The starting design is a 94-residue helical minibinder that lays its third and fourth helices against an HTH cro/C1-type domain-containing protein from Bacillota. The target sequence may be just one domain of that protein.

Target: MKLDRIKLITEMARRRMTVVEMAKITGISRVTITNVRSGKSCSAAVGYAIAKALNMDPADLLETTED

Starting design: SKSPLELAAEKFLRVLREGVSAKNAEEIARLADELERAAAGRPDLRGDVAFIKFYVRKWLAGEVSDEKMRKIVISVLRTIVEKLREEREAAEAQ

Predicted structure:
Amino acid sequence: MKLDRIKLITEMARRRMTVVEMAKITGISRVTITNVRSGKSCSAAVGYAIAKALNMDPADLLETTED
Amino acid sequence: SKSPLELAAEKFLRVLREGVSAKNAEEIARLADELERAAAGRPDLRGDVAFIKFYVRKWLAGEVSDEKMRKIVISVLRTIVEKLREEREAAEAQ
Repeated sequence: MKLDRIKLITEMARRRMTVVEMAKITGISRVTITNVRSGKSCSAAVGYAIAKALNMDPADLLETTED
Repeated sequence: SKSPLELAAEKFLRVLREGVSAKNAEEIARLADELERAAAGRPDLRGDVAFIKFYVRKWLAGEVSDEKMRKIVISVLRTIVEKLREEREAAEAQ
């Protein structure tokens, strides 16, 4: 699963949520959260947990793909 | 050569890219089951496959739109296909 890098950073900033705070809420390591924010792929479980911490549907955080 | 798992994931990905509607719901449900069976020997992929089946099930129940199910499941499938391709290519380089 690959998240929209810009949308993820923006939604965290809107909530004043740091990487440290996201890690605390989700139980995901700070390194993993930093990698996802840089555009790296993650497991479905990681992507779901991040979306849940932002109170968002995971579908609304996915990177836009052209089909 | 490609594994049955890689082939199943690619087939599912192609079908989703062509379109999602009530007309192909039986095919999509079958492809999710085929993927799960093909991934039985990959405990590292079990979570991703369960997530795919979860979203397909929600879509069949009318709880998730065609577009949202398609986007989520494509995103997870692309990651699976990329991982399997990289593993195959690394093995071929040995």

Every structure here is a prediction, and every effect on binding is computed from those structures rather than measured.

On the binder's helix 3, Asp48 hydrogen bonds to the backbone of target Ala44, while Phe51 rests against target Met1, Ala44 and Tyr48. On helix 4, Lys68 forms a salt bridge with target Asp57 and joins Ile72 in covering target Ala59. Binder Ser75, Val76 and Thr79 gather around the target's N-terminus, with Ser75 and Thr79 hydrogen bonding to its backbone. Each step makes substitutions in the best design so far, called the reference, and is compared with it.

The first step is Ser75Asn, and predicted affinity rises. Like the serine, the asparagine sits against target Met1 and Leu62 and hydrogen bonds to the backbone of target Lys2. It gains no partners, and binder Val76 loses touch with target Ala44, so the contacts alone don't explain the improvement. Perhaps the longer amide fills the space better while staying polar enough for the backbone. This variant becomes the reference.

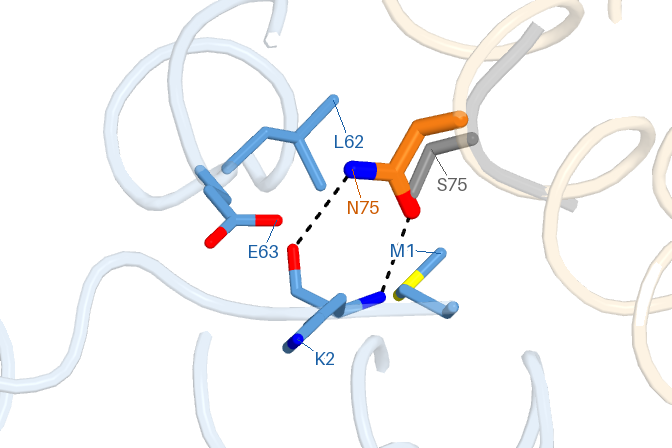
Ser75Asn beside target Met1, Lys2, Leu62 and Glu63, with the old side chain in gray, the new one in orange and target residues in blue. In every panel, a dashed line is a polar contact in that particular model; a bond that most other predictions lack is treated as absent in the text.

Next comes Asp48Glu + Phe51Trp + Lys68Asn + Ile72Val, which raises predicted affinity. On helix 3, Glu48 keeps the backbone hydrogen bond and also lies against target Ser43 and Ala44, while the larger ring of Trp51 extends to target Ala45. On helix 4, Asn68 gives up the salt bridge to target Asp57, and Val72 trades target Leu62 for Pro58.

Unchanged binder residues shift too. Phe54 meets target Tyr48, Tyr55 touches target Pro58 and hydrogen bonds to Asp57, and Lys71 loses a hydrogen bond to the backbone of target Ala59. Broader coverage by helix 3 plausibly outweighs the losses, though no substitution can take the credit alone. All four are carried forward.

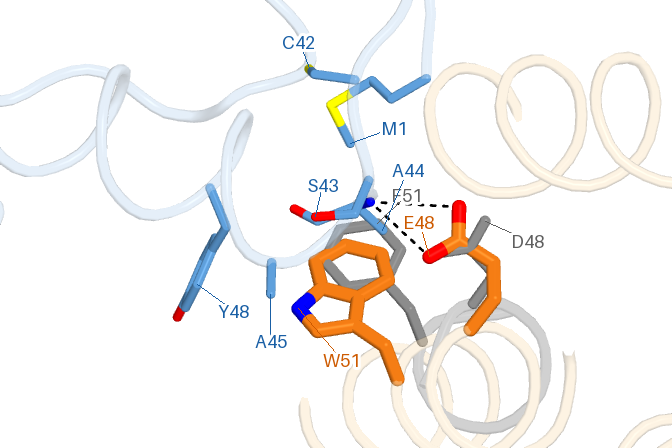
Phe51Trp and Asp48Glu with target Met1, Ser43, Ala44, Ala45 and Tyr48.

With Pro4Arg + Leu16Ala, predicted affinity falls. Both positions are on helix 1, and neither has a lasting contact with the target before or after. Yet binder Arg17 and Arg78 lose their salt bridges to target Asp67, and binder Tyr55 leaves target Pro58. The effect looks indirect, perhaps because trimming the leucine loosens the binder's own packing. The reference stays.

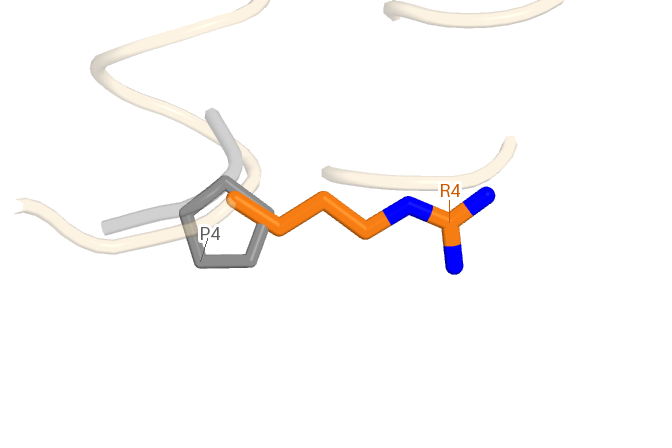
Pro4Arg, with no target residue close enough to be drawn.

Glu48Lys + Asn68Glu brings a steep fall in predicted affinity, and the complex can no longer be placed reliably. Binder Glu48 had been bonded to the backbone of target Ala44, near the beginning of a helix, where exposed NH groups generally welcome a carboxylate and offer lysine little. Binder Glu68, meanwhile, would put negative charge near target Asp57. Either mismatch could be responsible, and the pair is dropped.

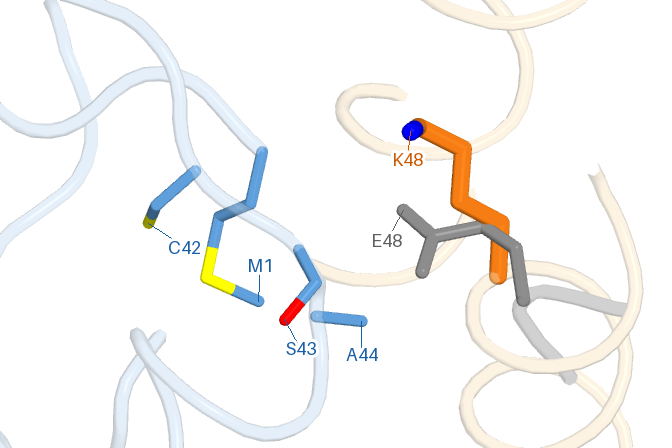
Glu48Lys laid onto the reference pose, with target Met1, Cys42, Ser43 and Ala44.

Leu5Gln leaves predicted affinity about where it was. This helix 1 position stays clear of the target with either side chain. The salt bridge from binder Arg17 to target Asp67 disappears, which suggests that this particular link matters little by itself. The reference keeps its leucine.

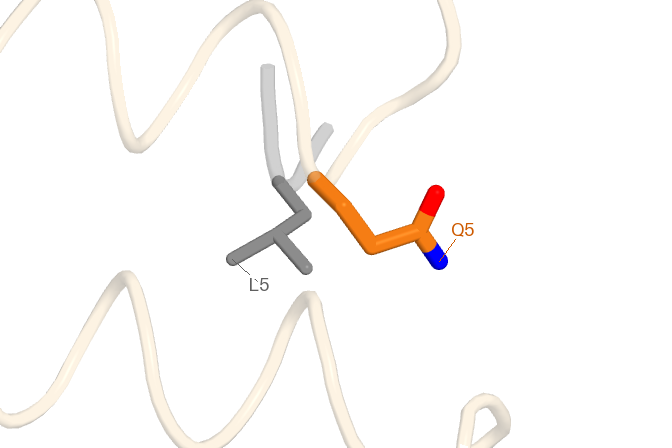
Leu5Gln, with no target residue within drawing range.

After Lys71Glu + Arg78Ser, predicted affinity falls sharply, and no dependable binding arrangement emerges. Binder Lys71 had only grazed target Leu62, but Arg78 had held the target's C-terminal tail, hydrogen bonding to Thr65 and pairing with Asp67. Serine has neither the reach nor the charge for that job. The new glutamate also makes helix 4 more negative beside an acidic stretch of the target, which may add to the cost. Neither substitution is kept.

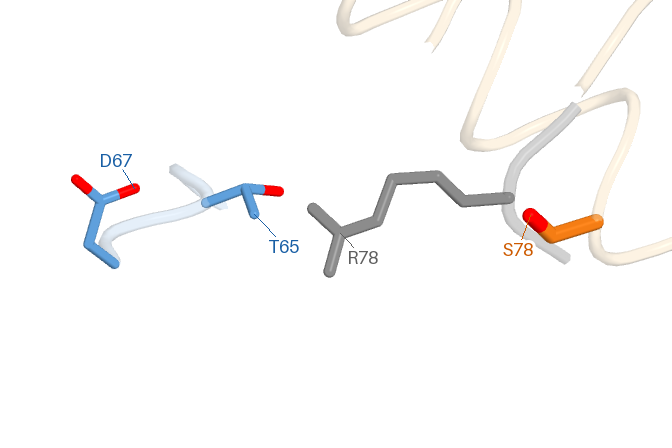
Arg78Ser with target Thr65 and Asp67.

The next step, Glu48Tyr + Trp51Asp + Phe54Val + Lys58Leu, lowers predicted affinity greatly. It rewrites much of helix 3's binding face and leaves the binder's placement uncertain. Binder Trp51 had covered target Met1, Ala44, Ala45 and Tyr48, a largely nonpolar patch where a small, charged aspartate should be a poor fit. Also gone are the carboxylate beside target Ala44, the Phe54 ring against target Tyr48, and the lysine that brushed the same tyrosine. The blame can't be divided, and the set is discarded.

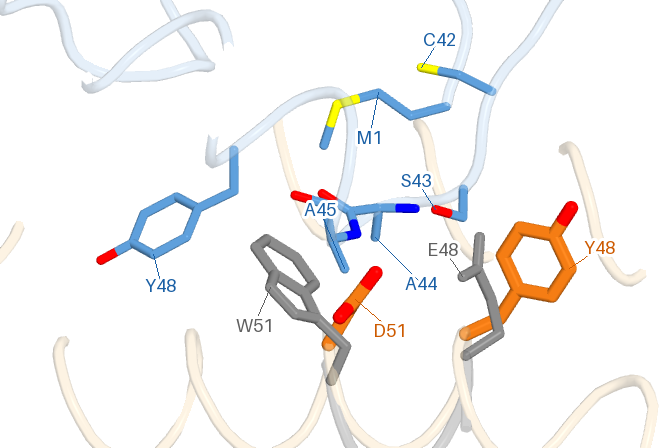
Trp51Asp and Glu48Tyr overlaid on the reference pose, near target Met1, Ser43, Ala44, Ala45 and Tyr48.

For Ile74Tyr + Thr79Ile, predicted affinity falls a long way, with no trustworthy model of the complex. In the reference, binder Ile74 has no persistent target contact and Thr79 only skims target Met1 and Lys2, so the contacts explain little. Isoleucine lacks the hydroxyl that could suit the target's exposed backbone, and a bulky tyrosine might crowd its neighbors, but both ideas are guesses. The reference stands.

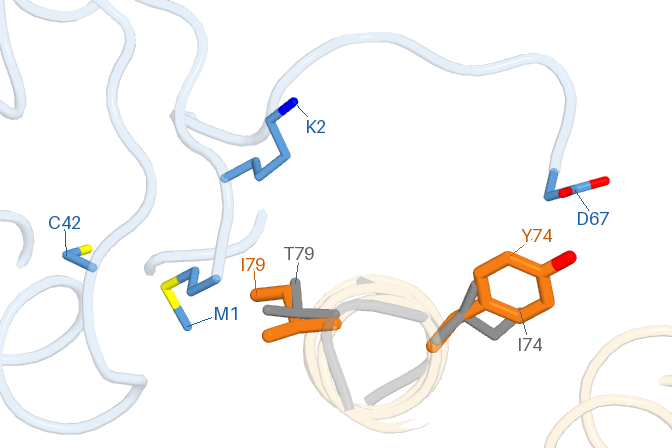
Thr79Ile and Ile74Tyr placed on the reference pose, with target Met1, Lys2, Cys42 and Asp67.

Arg17Trp + Glu48His + Lys71Leu + Val72Leu sends predicted affinity far down and leaves the docking unresolved. The binder loses the Arg17 salt bridge to target Asp67 and the carboxylate beside target Ala44. Leucine replaces both the lysine at the edge of target Leu62 and the compact valine on target Pro58 and Ala59. Since the Arg17 bridge vanished harmlessly with Leu5Gln, the other changes seem likelier culprits, though the bulk of tryptophan could matter too. None is retained.

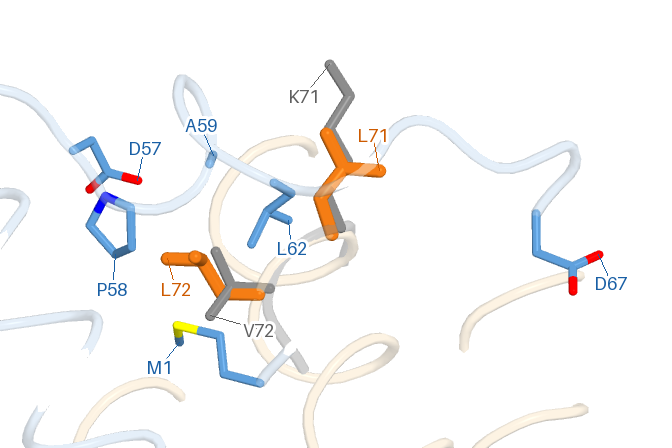
Val72Leu and Lys71Leu set on the reference pose, with target Asp57, Pro58, Ala59 and Leu62.

Then comes Phe54Tyr + Arg70Lys, and predicted affinity falls heavily. Although both substitutions are chemically conservative, the prediction no longer settles on a convincing complex. Binder Phe54 had leaned on target Tyr48, and Arg70 had only a marginal contact with target Asp67. The added hydroxyl may be awkward, or the arginine may matter more than it appears to, but the contacts don't say. Both are set aside.

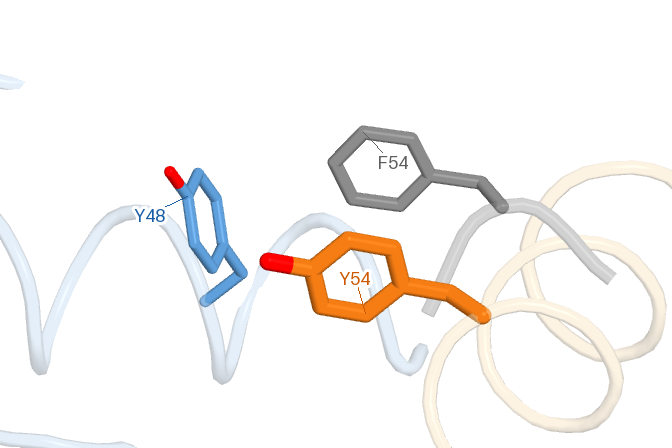
Phe54Tyr next to target Tyr48.

Trp51Phe + Val72Ile restores two starting residues, and predicted affinity falls. Binder Phe51 still touches target Met1, Ala44 and Tyr48 but no longer reaches Ala45. Ile72 adds target Leu62 to its contacts, and binder Asn68 gains a hydrogen bond to target Asp57, while binder Tyr55 lets go of Asp57 and Pro58. Tryptophan and valine are therefore favored as a pair, possibly because they let helix 3 sit more fully on the target. They stay in the reference.

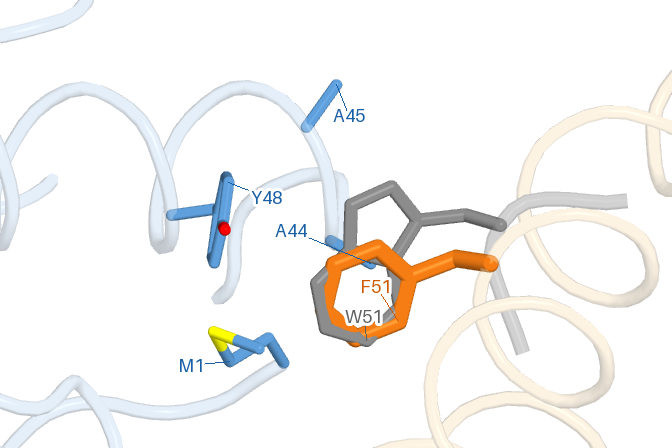
Trp51Phe with target Met1, Ala44, Ala45 and Tyr48.

With Phe54Trp + Glu86Lys, predicted affinity rises. Binder Trp54 lies against target Tyr48 as the phenylalanine did, but offers a broader ring. Lys86, farther along helix 4, stays off the target like the glutamate before it. Binder Asn68 picks up a hydrogen bond to target Asp57, while Trp51 leaves target Met1 and Tyr55 loosens from target Asp57 and Pro58. Better aromatic packing is a reasonable explanation, but the charge reversal could also help at a distance against this acidic surface. Both substitutions enter the reference.

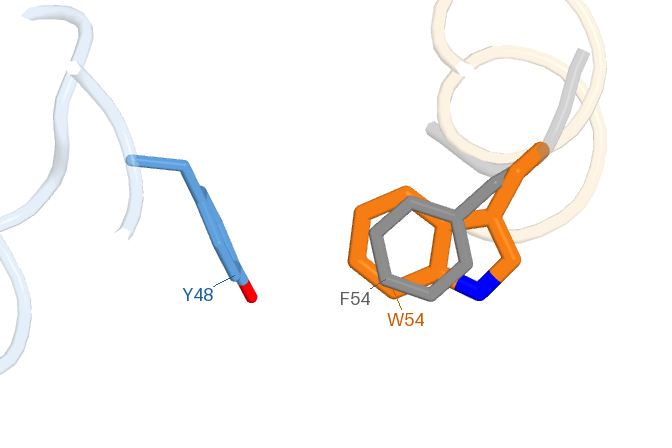
Phe54Trp beside target Tyr48.

Arg17Tyr + Trp54Tyr + Asn68Arg + Ile74Leu produces a large fall in predicted affinity and no reliable placement. The binder gives up the Arg17 salt bridge, the broad ring on target Tyr48 and the compact amide that bonded to target Asp57 beside Ala59. Ile74 had been only a fringe contact for target Asp67. Arginine at 68 might be expected to pair with Asp57, as the starting lysine did, but any such benefit is hidden in this combination. The reference is unchanged.

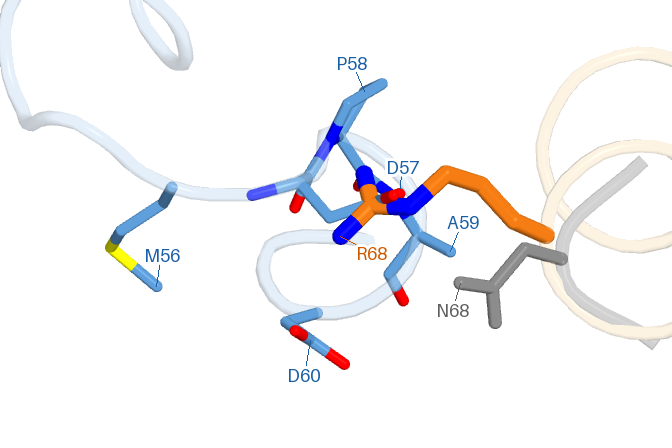
Asn68Arg superimposed on the reference pose, with target Asp57, Pro58, Ala59 and Asp60.

Under Arg17Ile + Lys71Leu + Asn75Leu + Arg78Pro, predicted affinity falls drastically, and where the binder sits becomes unclear. Both binder arginines had paired with target Asp67, Lys71 had brushed target Leu62, and Asn75 had hydrogen bonded to the backbone of target Lys2. All the replacements are nonpolar, and proline is also likely to distort helix 4. With so many possible causes, none can be singled out, and nothing is carried forward.

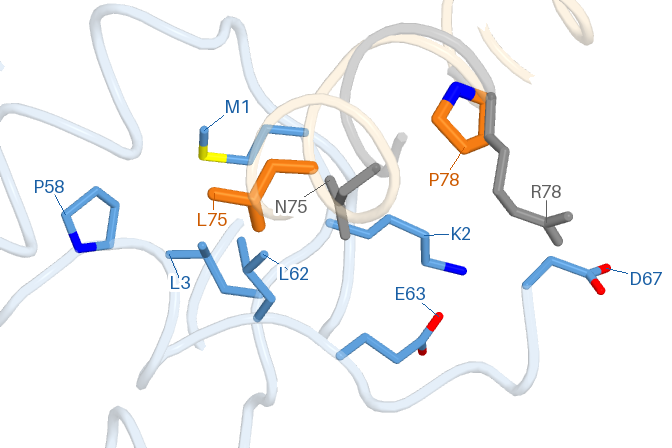
Asn75Leu and Arg78Pro laid onto the reference pose, with target Met1, Lys2, Leu62, Glu63 and Asp67.

Glu48Asp + Trp51Phe + Trp54Asp + Lys58Gln makes predicted affinity fall steeply. Here the complex still takes shape, so the losses can be traced. Binder Asp48 keeps the backbone hydrogen bond but no longer rests on target Ser43 and Ala44. Phe51 trades target Ala45 for Met1, and neither Asp54 nor Gln58 holds on to target Tyr48. The hydrogen bond to target Asp57 passes from binder Asn68 to Tyr55. Hydrogen bonds survive while packing shrinks, which suggests that the surface covered by helix 3 matters a good deal. The larger side chains stay.

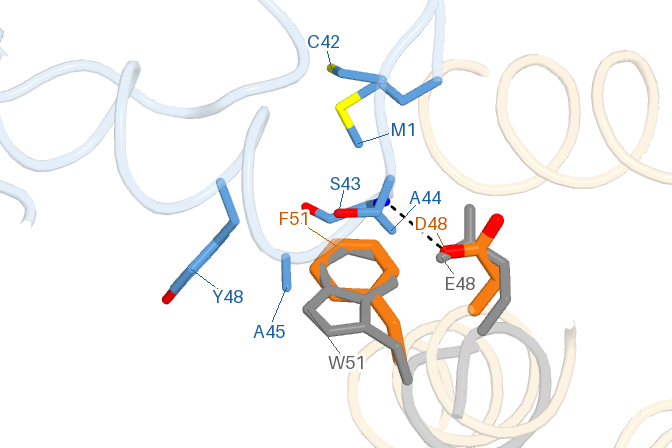
Trp51Phe and Glu48Asp with target Met1, Ser43, Ala44, Ala45 and Tyr48.

Predicted affinity falls far with Asn75Leu + Arg78Lys, which yields no credible binding geometry. Leucine is close to asparagine in size and might suit target Met1 and Leu62, but its side chain cannot hydrogen bond to the backbone of target Lys2. Lysine keeps the charge facing target Asp67, though it lacks arginine's forked head. The lost polarity at binder position 75 is an appealing explanation, but this pair doesn't isolate it. Both are dropped.

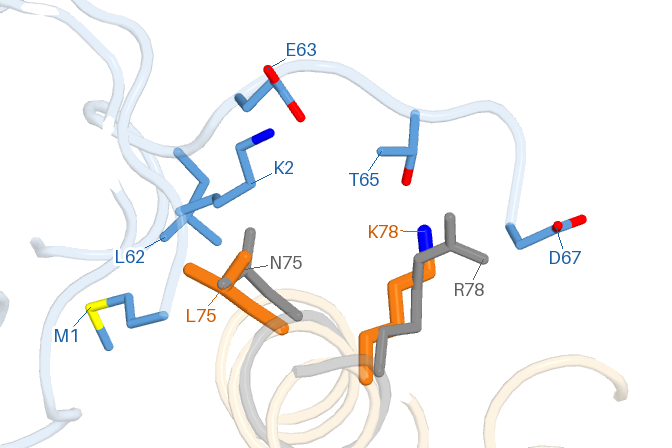
Asn75Leu and Arg78Lys overlaid on the reference pose, with target Met1, Lys2, Leu62, Thr65 and Asp67.

Asn75Trp, on its own, causes a large fall in predicted affinity and leaves the complex poorly defined. The binder's asparagine had tucked against target Met1 and Leu62 while bonding to the Lys2 backbone. An indole ring is probably too big for that space and badly shaped for the bond. A need for something small and polar would fit the serine, asparagine, leucine and tryptophan results alike. Asn75 remains.

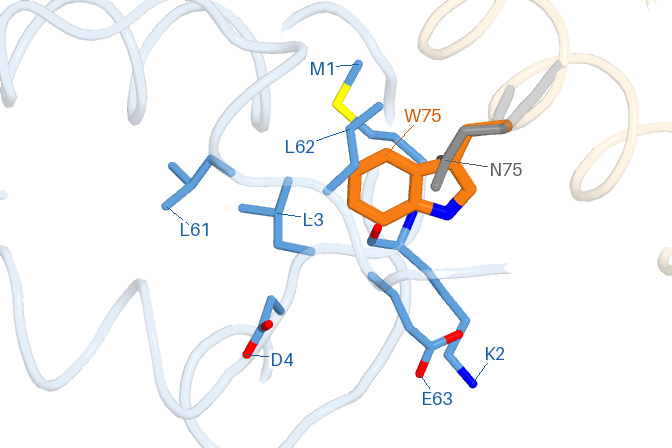
Asn75Trp placed on the reference pose, among target Met1, Lys2, Leu3, Leu62 and Glu63.

The step Tyr55Arg + Arg78Phe cuts predicted affinity severely, and the binder finds no dependable seat. Binder Tyr55 had lightly touched target Tyr48, Asp57 and Pro58. Arginine could in principle pair with Asp57, but it gives up the aromatic ring, while Phe78 cannot keep the salt bridge to target Asp67. Either loss might account for the result, and the reference holds.

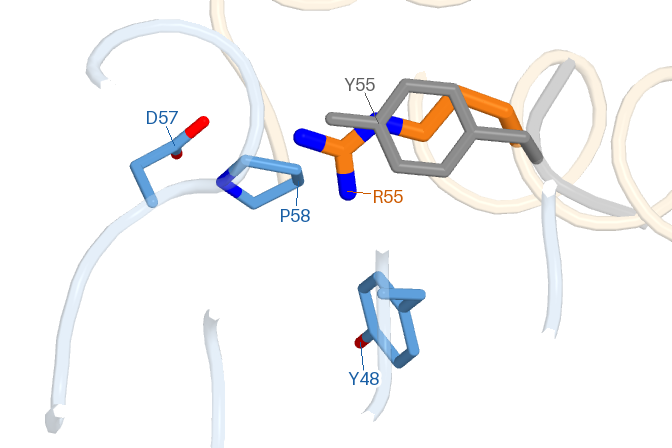
Tyr55Arg set on the reference pose, with target Tyr48, Asp57 and Pro58.

With Tyr55Ile alone, predicted affinity falls sharply, again without a reliable complex. That is more than the tyrosine's light contacts would suggest. Its ring may fill the gap by target Tyr48 and Pro58, with a hydroxyl available to Asp57, or it may brace the binder's own helices. Branched isoleucine would be a poor substitute in either role, and it is not adopted.

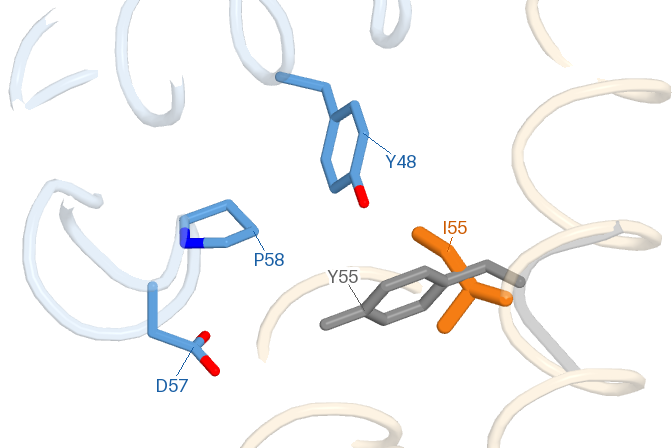
Tyr55Ile superimposed on the reference pose, with target Tyr48, Asp57 and Pro58.

The best design overall is the starting sequence with Asp48Glu + Phe51Trp + Phe54Trp + Lys68Asn + Ile72Val + Ser75Asn + Glu86Lys. Its predicted affinity is far above that of the start, and its interface is modelled with confidence.

Final design: SKSPLELAAEKFLRVLREGVSAKNAEEIARLADELERAAAGRPDLRGEVAWIKWYVRKWLAGEVSDENMRKVVINVLRTIVEKLRKEREAAEAQ

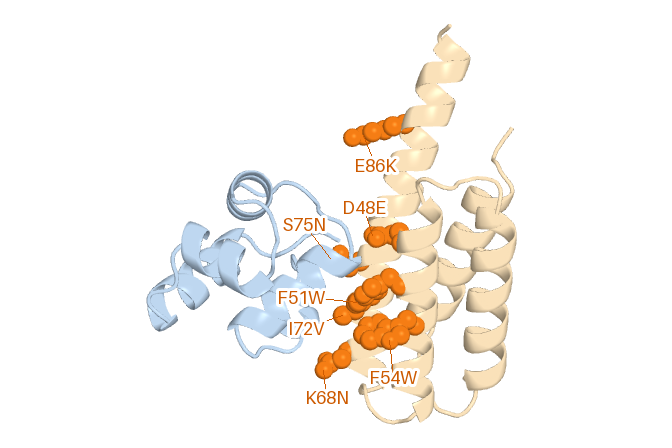
The whole final complex, with the target in pale blue, the binder in pale orange and side chains that differ from the start as orange spheres.

Against this target, the predictions favor a binder whose helix 3 presents broad aromatic rings, with Trp51 over target Ala44, Ala45 and Tyr48, and Trp54 against that same tyrosine. They favor keeping Tyr55 alongside, and a glutamate at binder position 48 to meet the backbone of target Ala44.

On helix 4 they favor compact side chains: Asn68 by target Asp57, Val72 on target Pro58 and Ala59, and a small polar residue at 75, with asparagine the best of those tried. Binder Val76 and Thr79 complete the hold on target Met1. Arg78 pairs with target Asp67, with apparently less essential help from Arg17.

The predictions argue most directly against bulk at binder position 75 and against swapping Tyr55 for isoleucine. Because the other changes came in groups, the evidence is less direct for avoiding small or acidic residues at 51 and 54, tyrosine at 54, loss of the carboxylate at 48, added negative charge at 68 or 71, and any replacement of Arg78.